Reading the interface of a minibinder against a putative quinol monooxygenase

The target, a putative quinol monooxygenase from Pseudomonadota: MPDGAYSVVAEVRAKPSKERALREATLSLVALVRSDPKNLVYFFQEDRETPGRFIFYEIFATRDDFEAHNAMPYVQQWFGRLPELAEGGVVVRRLEILGHGGG

The starting binder, 93 residues long: SLFELIKRDLRQLKALAREMQRLSRRVKREGGKVSPAAKREAADIERRFKRVADRLARRLRRAGQEGLTNAEWTELFDLALTVADIYVEAMDN

Folding the sequences together gives this model.
């Protein structure tokens, strides 16, 4: 884990009856994100207790890398789908990693 | 080109998603019970889908290293979304 890594937690909630559509559109996004080595960690997750509540764990080496990721055309296209698929927007928290124990 | 190969993979996934959609609709028309033959057909479609998806993943990693234009990335995601939309409809039937 790089010193000063830029960590992001993001949440998006599907509209009623759009849970599968949002999940699958986002899995397509994740497939393209894997092509970008700046995404050191990129976990797309669904809340085990709240179907349709999705949470991303993302780690970049720098803030600039995070912003470059957001500027990718396929990320912008995904944001463009959210009015149809999601309740509200994406809630984003930008975090500093203070410690880690898992490897 | 790598871009053209990736488009070809996505078009193959689209065709396989359509095969699954047709199977799902046929099962629904026949009362919703999945026969042993339909289970084998679905399993075959899933195996072929996985094989193409694995190749696509390797090519996408190469595309990230070599670089594609913004227009190329946009077109690839449009195709990927089309595949996803068909797959969602197949699972809803």
């Amino acid at each position: 884990m790089p010193d000063g890594a830029y960590s992001v937690v993001a949440e998006v909630r599907a509209k009623p009856s759009k849970e599968r559509a949002l999940r699958e559109a986002t899995l397509s996004l994740v497939a393209l994100v894997r092509s970008d080595p700046k995404n050191l960690v990129y976990f797309f997750q669904e809340d085990r207790e709240t179907p349709g509540r999705f949470i991303f764990y993302e780690i970049f080496a720098t803030r600039d890398d995070f912003e470059a990721h957001n500027a990718m055309p396929y990320v912008q296209q995904w944001f463009g789908r959210l009015p149809e698929l999601a309740e509200g927007g994406v809630v984003v928290r930008r975090l500093e990693i203070l410690g880690h124990g898992g490897g | 080109s790598l871009f053209e190969l990736i488009k070809r993979d996505l078009r193959q996934l689209k065709a396989l998603a359509r095969e699954m959609q047709r199977l799902s609709r046929r099962v629904k028309r026949e009362g919703g019970k999945v026969s042993p033959a339909a289970k084998r057909e679905a399993a075959d479609i899933e195996r072929r889908f996985k094989r193409v998806a694995d190749r696509l993943a390797r090519r996408l990693r190469r595309a990230g290293q070599e670089g594609l234009t913004n227009a190329e990335w946009t077109e690839l995601f449009d195709l990927a979304l089309t595949v996803a939309d068909i797959y969602v409809e197949a699972m809803d039937n």

The target site is mostly helical, spanning Arg20 to Asn39 and Met72 to Arg81. All structures and outcomes here are computed, with a model's score standing in for measurement. Each mutant is made from the template, the best binder so far. At first that is the starting design, which the model cannot place reliably on the target.

What happens with isoleucine in place of Trp73, threonine in place of Met91 and tyrosine in place of Asp92, all on binder helix 3?

Result: The mutant is inferior by the score and is set aside. Neither design has a dependable pose, so contacts cannot explain why.

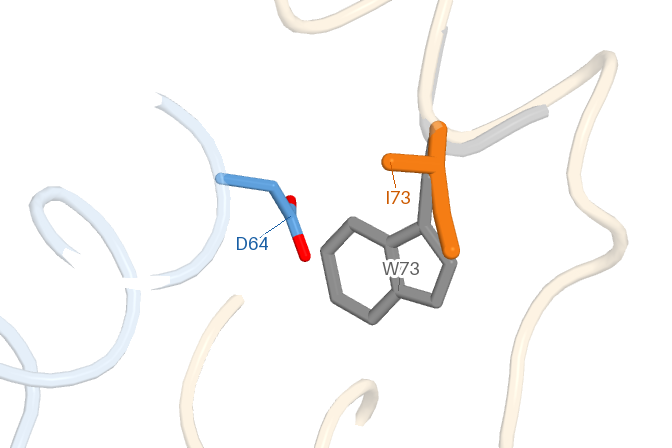
Isoleucine in place of Trp73 near target Asp64, with the template laid onto the mutant's pose; old side chains are gray, new ones orange and target residues blue. The close-ups each come from a single predicted structure, whose polar contacts are dashed; the discussion ignores those that don't recur across predictions.

What about arginine in place of Gly64, on helix 2?

Result: Binding is less likely, by the model, and the template stays. The binder's placement remains uncertain, leaving no contacts to interpret.

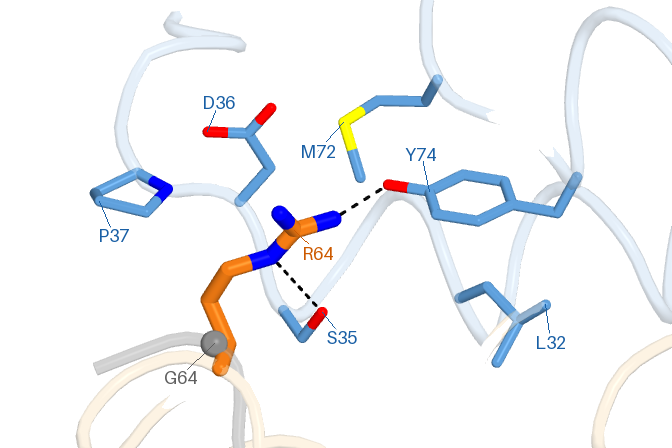
Arginine in place of Gly64, with target Ser35, Asp36 and Pro37.

How does leucine in place of Trp73 fare?

Result: It is superior by the score and becomes the template. The binder now takes a definite pose, with Leu73 against target Tyr74. A smaller hydrophobic side chain may fit where tryptophan does not; isoleucine, tried only alongside other mutations, offers no clean comparison.

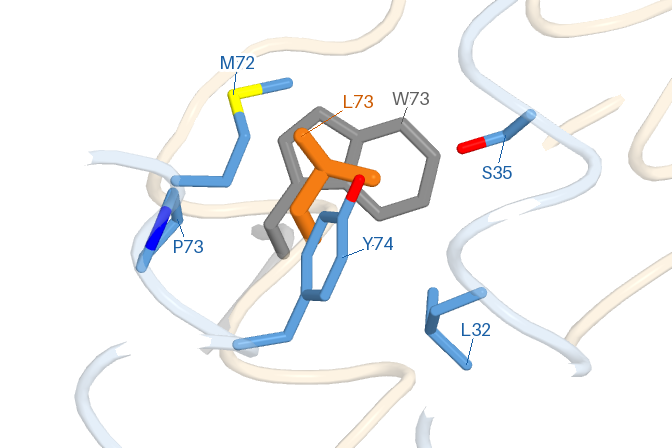
Leucine in place of Trp73, with target Leu32, Met72 and Tyr74.

What follows from tyrosine in place of Val88, further along helix 3?

Result: This mutant is far inferior by the score and is dropped. Val88 nestles against target Arg20, Ala21 and Glu24, whereas with tyrosine the pose becomes uncertain. The ring is probably too large for this close approach between helices.

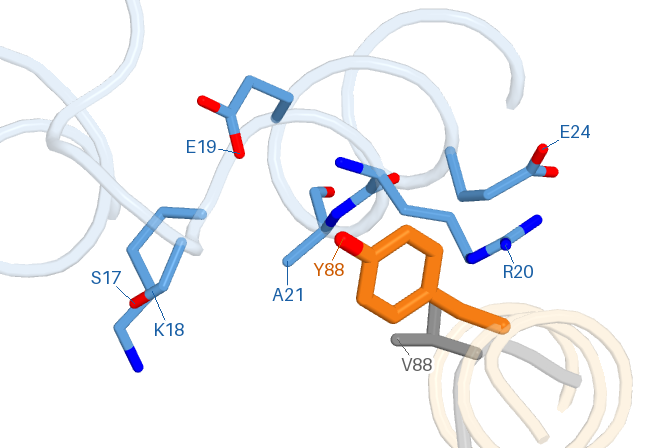
Tyrosine in place of Val88, laid onto the template's pose by target Arg20, Ala21 and Glu24.

What does arginine in place of Gly64 do on the Leu73 template?

Result: By the model, the mutant is far more likely to bind, and it becomes the template. Glycine only grazes target Ser35 and Pro37. Arginine lies along target Arg34 to Pro37 and hydrogen-bonds to the backbone of Arg34 and Asp36, while binder Leu60 gains contact with target Arg34. Arginine's hydrogen-bond donors suit exposed backbone carbonyls, but its earlier loss suggests that it helps only once the pose is settled.

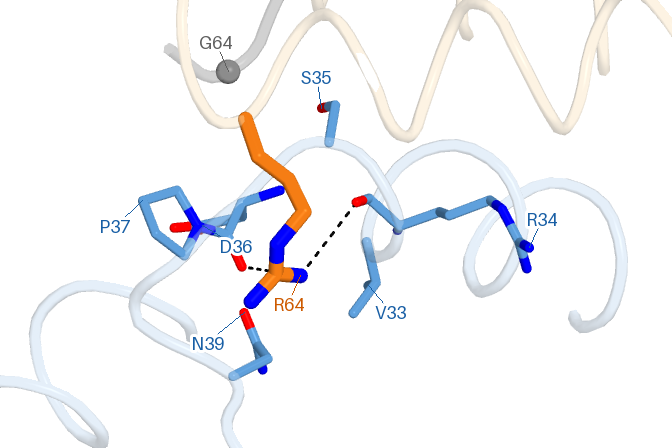
Arginine in place of Gly64, with target Arg34, Ser35, Asp36 and Pro37.

And phenylalanine in place of Leu73?

Result: The score is about level, so leucine stays. The ring keeps target Tyr74 and also reaches Leu32, Ser35, Asp36 and Met72. Hydrogen bonds form elsewhere to target Ser35 and Asn39, but binder Ala57 and Arg64 lose hold of target Arg34. Gains and losses may cancel.

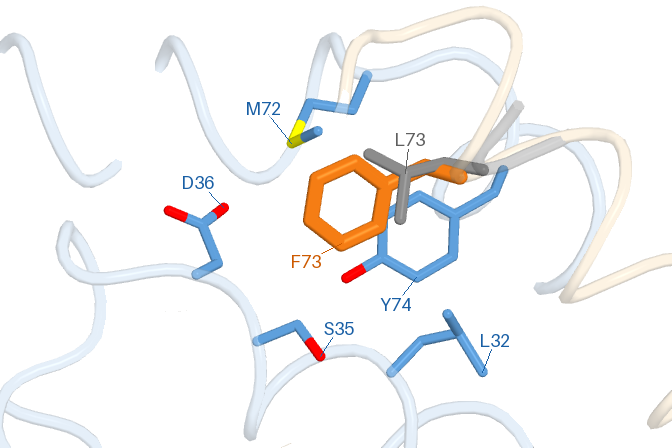
Phenylalanine in place of Leu73, with target Leu32, Met72 and Tyr74.

What comes of combining valine in place of Leu60, serine in place of Asp78 and tyrosine in place of Val88?

Result: The combination is far inferior by the score and is discarded. In the template, Leu60 on helix 2 meets target Ala31, Arg34 and Ser35, and Asp78 on helix 3 hydrogen-bonds to target Gln77. The mutant has no settled pose. Tyr88 could suffice to explain that, so the other mutations cannot be judged.

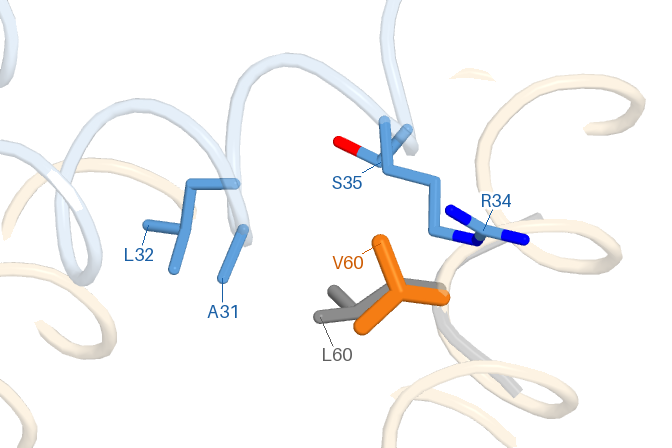
Valine in place of Leu60, laid onto the template's pose by target Ala31, Arg34 and Ser35.

How about glycine in place of Thr74, on helix 3?

Result: Binding is far less likely, by the model, and threonine stays. It only brushes target Pro73, Tyr74 and Gln77. Glycine gains a backbone hydrogen bond to that glutamine, but binder Ala57 and Leu60 lose target Arg34, and Leu60 also loses target Ala31. Flexible glycine may loosen the helix and shift the binder.

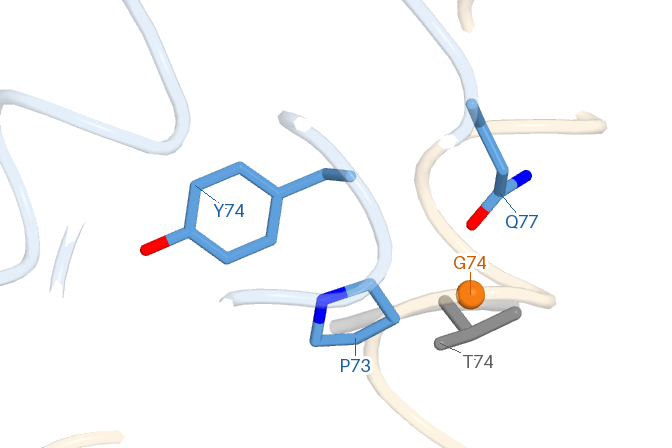
Glycine in place of Thr74, with target Pro73, Tyr74 and Gln77.

What is the effect of leucine in place of Met20, on helix 1?

Result: The score is essentially unchanged, and the template stands. Neither side chain contacts the target consistently, which probably explains the tie.

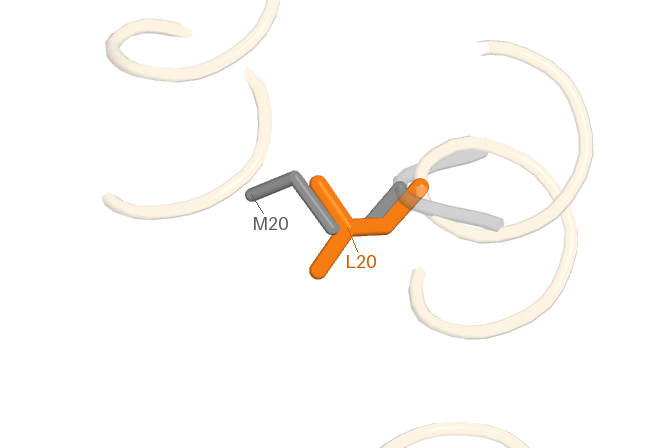
Leucine in place of Met20, with no target residue near enough to draw.

What if the binder has valine in place of Ala17, valine in place of Thr74 and methionine in place of Phe77?

Result: It is far inferior by the score and is not kept. Ala17, on helix 1, has no lasting target contact, and Thr74 only slight ones, but Phe77 on helix 3 sits among target Ser28, Leu29, Leu32, Tyr74, Gln77 and Trp78. The mutant cannot be placed reliably, and no single mutation can be blamed.

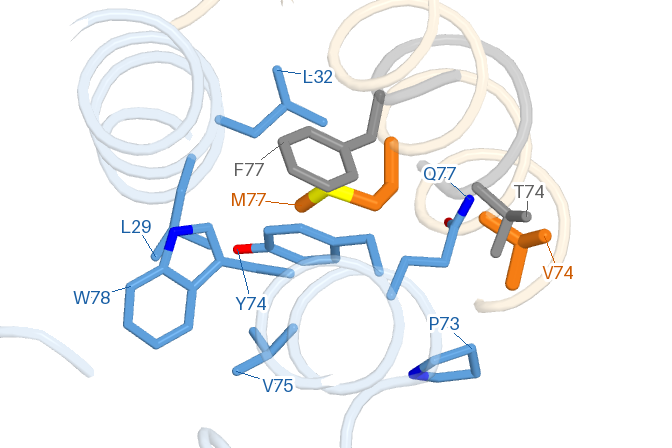
Methionine in place of Phe77 and valine in place of Thr74, laid onto the template's pose by target Leu32, Tyr74 and Trp78.

What does leucine in place of Phe77 do alone?

Result: By the model, binding is far less likely, so phenylalanine stays. Without the ring in that largely hydrophobic pocket, the pose becomes uncertain. Leucine is hydrophobic too, but may be too short or branched to fill the space.

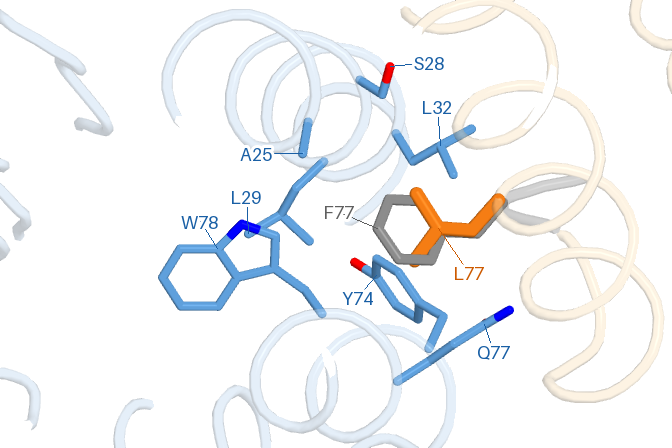
Leucine in place of Phe77, with target Leu29, Leu32, Tyr74 and Trp78.

Where does glutamate in place of Ala57, on helix 2, leave the design?

Result: It is about as likely to bind, by the model, and alanine stays. Glutamate keeps alanine's contact with target Arg34 and adds a salt bridge, but binder Leu60 loses that arginine, perhaps offsetting the gain.

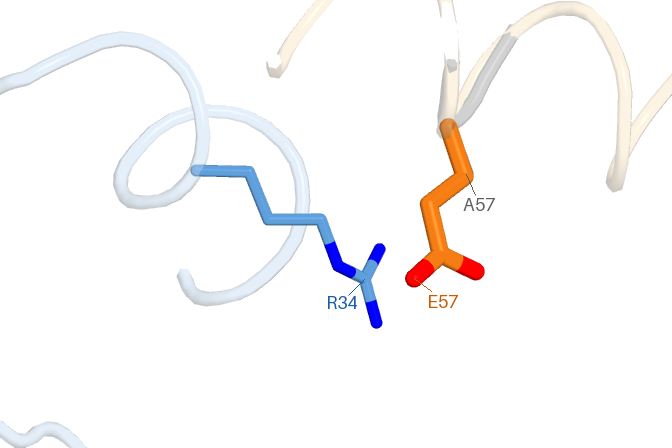
Glutamate in place of Ala57, with target Arg34.

And glutamine in place of Met91, near the end of helix 3?

Result: The mutant is inferior by the score, and the template holds. Methionine rests against target Arg20, which glutamine scarcely reaches, and binder Tyr87 also loses target Glu24. A polar amide probably suits the hydrocarbon stretch of arginine less well.

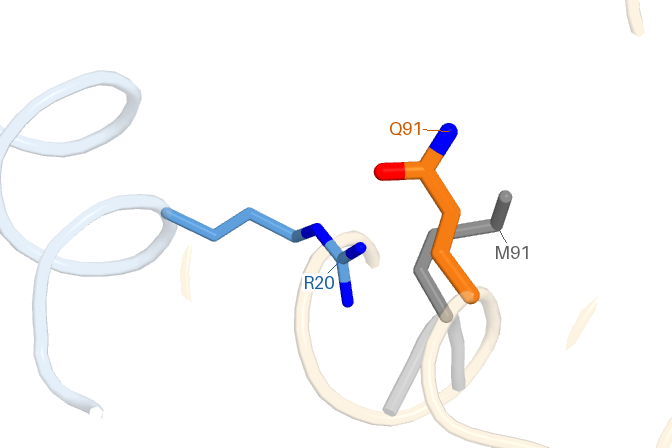
Glutamine in place of Met91, with target Arg20.

What happens with aspartate in place of Ala57, leucine in place of Arg61 and methionine in place of Phe77?

Result: This mutant is superior by the score and becomes the template. Asp57 forms a salt bridge with target Arg34. Leu61, also on helix 2, keeps contact with that arginine while removing a nearby positive charge, though binder Arg64 no longer lies against it. Met77 reaches the same pocket residues as phenylalanine, perhaps because it is longer and more flexible than leucine. Better charge matching is a plausible reason for the gain, but none of these mutations is tested alone.

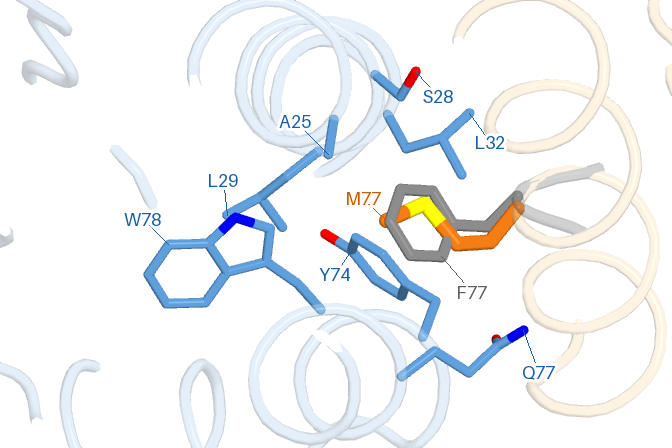
Methionine in place of Phe77, with target Leu29, Leu32, Tyr74 and Trp78.

How does glutamate in place of Asp78 compare?

Result: The score hardly moves, and aspartate stays. The longer side chain gives up the hydrogen bond to target Gln77, but binder Thr74 gains a backbone hydrogen bond to the same residue, which may compensate.

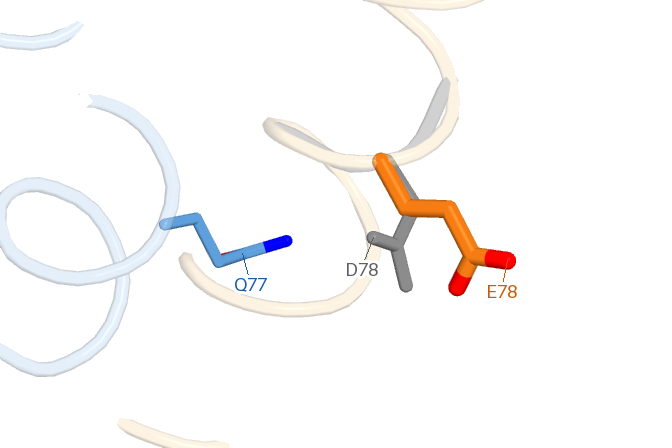
Glutamate in place of Asp78, with target Gln77.

What about proline in place of Asn70, phenylalanine in place of Met77 and arginine in place of Leu81, all on helix 3?

Result: The model finds binding far less likely, and the mutant is dropped. In the template, Asn70 meets target Pro73, Met77 fills the pocket and Leu81 meets target Ala25; the mutant has no dependable pose. Phenylalanine is tolerated in earlier templates, so suspicion falls on rigid proline or on a charge beside the target's alanine, though neither is isolated.

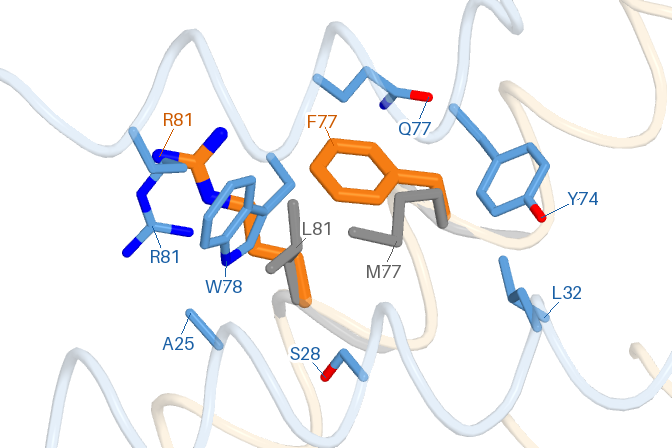
Phenylalanine in place of Met77 and arginine in place of Leu81, laid onto the template's pose by target Ala25, Trp78 and Arg81.

The best design overall carries Asp57, Leu61, Arg64, Leu73 and Met77. It is far superior to the start by the score, and its interface is predicted with confidence.

Its sequence: SLFELIKRDLRQLKALAREMQRLSRRVKREGGKVSPAAKREAADIERRFKRVADRLDRRLLRARQEGLTNAELTELMDLALTVADIYVEAMDN

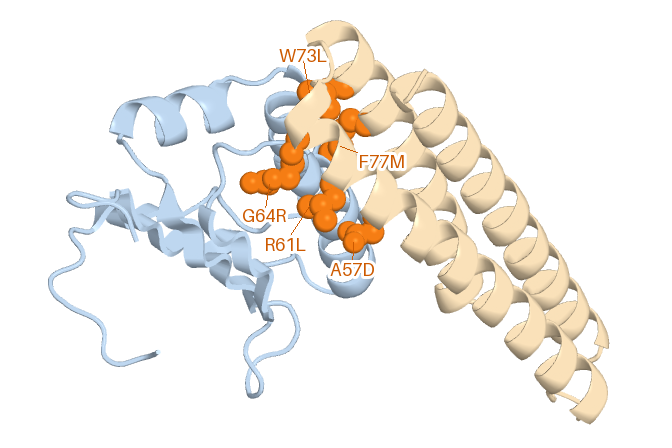
The final complex, target pale blue and binder pale orange, with side chains that differ from the start as orange spheres.

What, then, does this target want from a binder? On helix 3, the predictions favor methionine or phenylalanine at 77, in the pocket around target Leu29, Leu32, Tyr74 and Trp78, and leucine or phenylalanine at 73, against target Tyr74. They also favor compact valine at 88 and methionine at 91, beside target Arg20. In the modelled complex, binder Asp85 and Asp92 pair with target Arg81 and Arg20, respectively, though neither is tested alone.

On helix 2, the predictions favor arginine at 64, bonding to the target backbone once the pose is settled. Aspartate at 57 and leucines at 60 and 61 surround target Arg34 in the best design, but a salt bridge at 57 alone brings no computed gain. The predictions disfavor tryptophan at 73, glycine at 74, leucine at 77, tyrosine at 88 and glutamine at 91.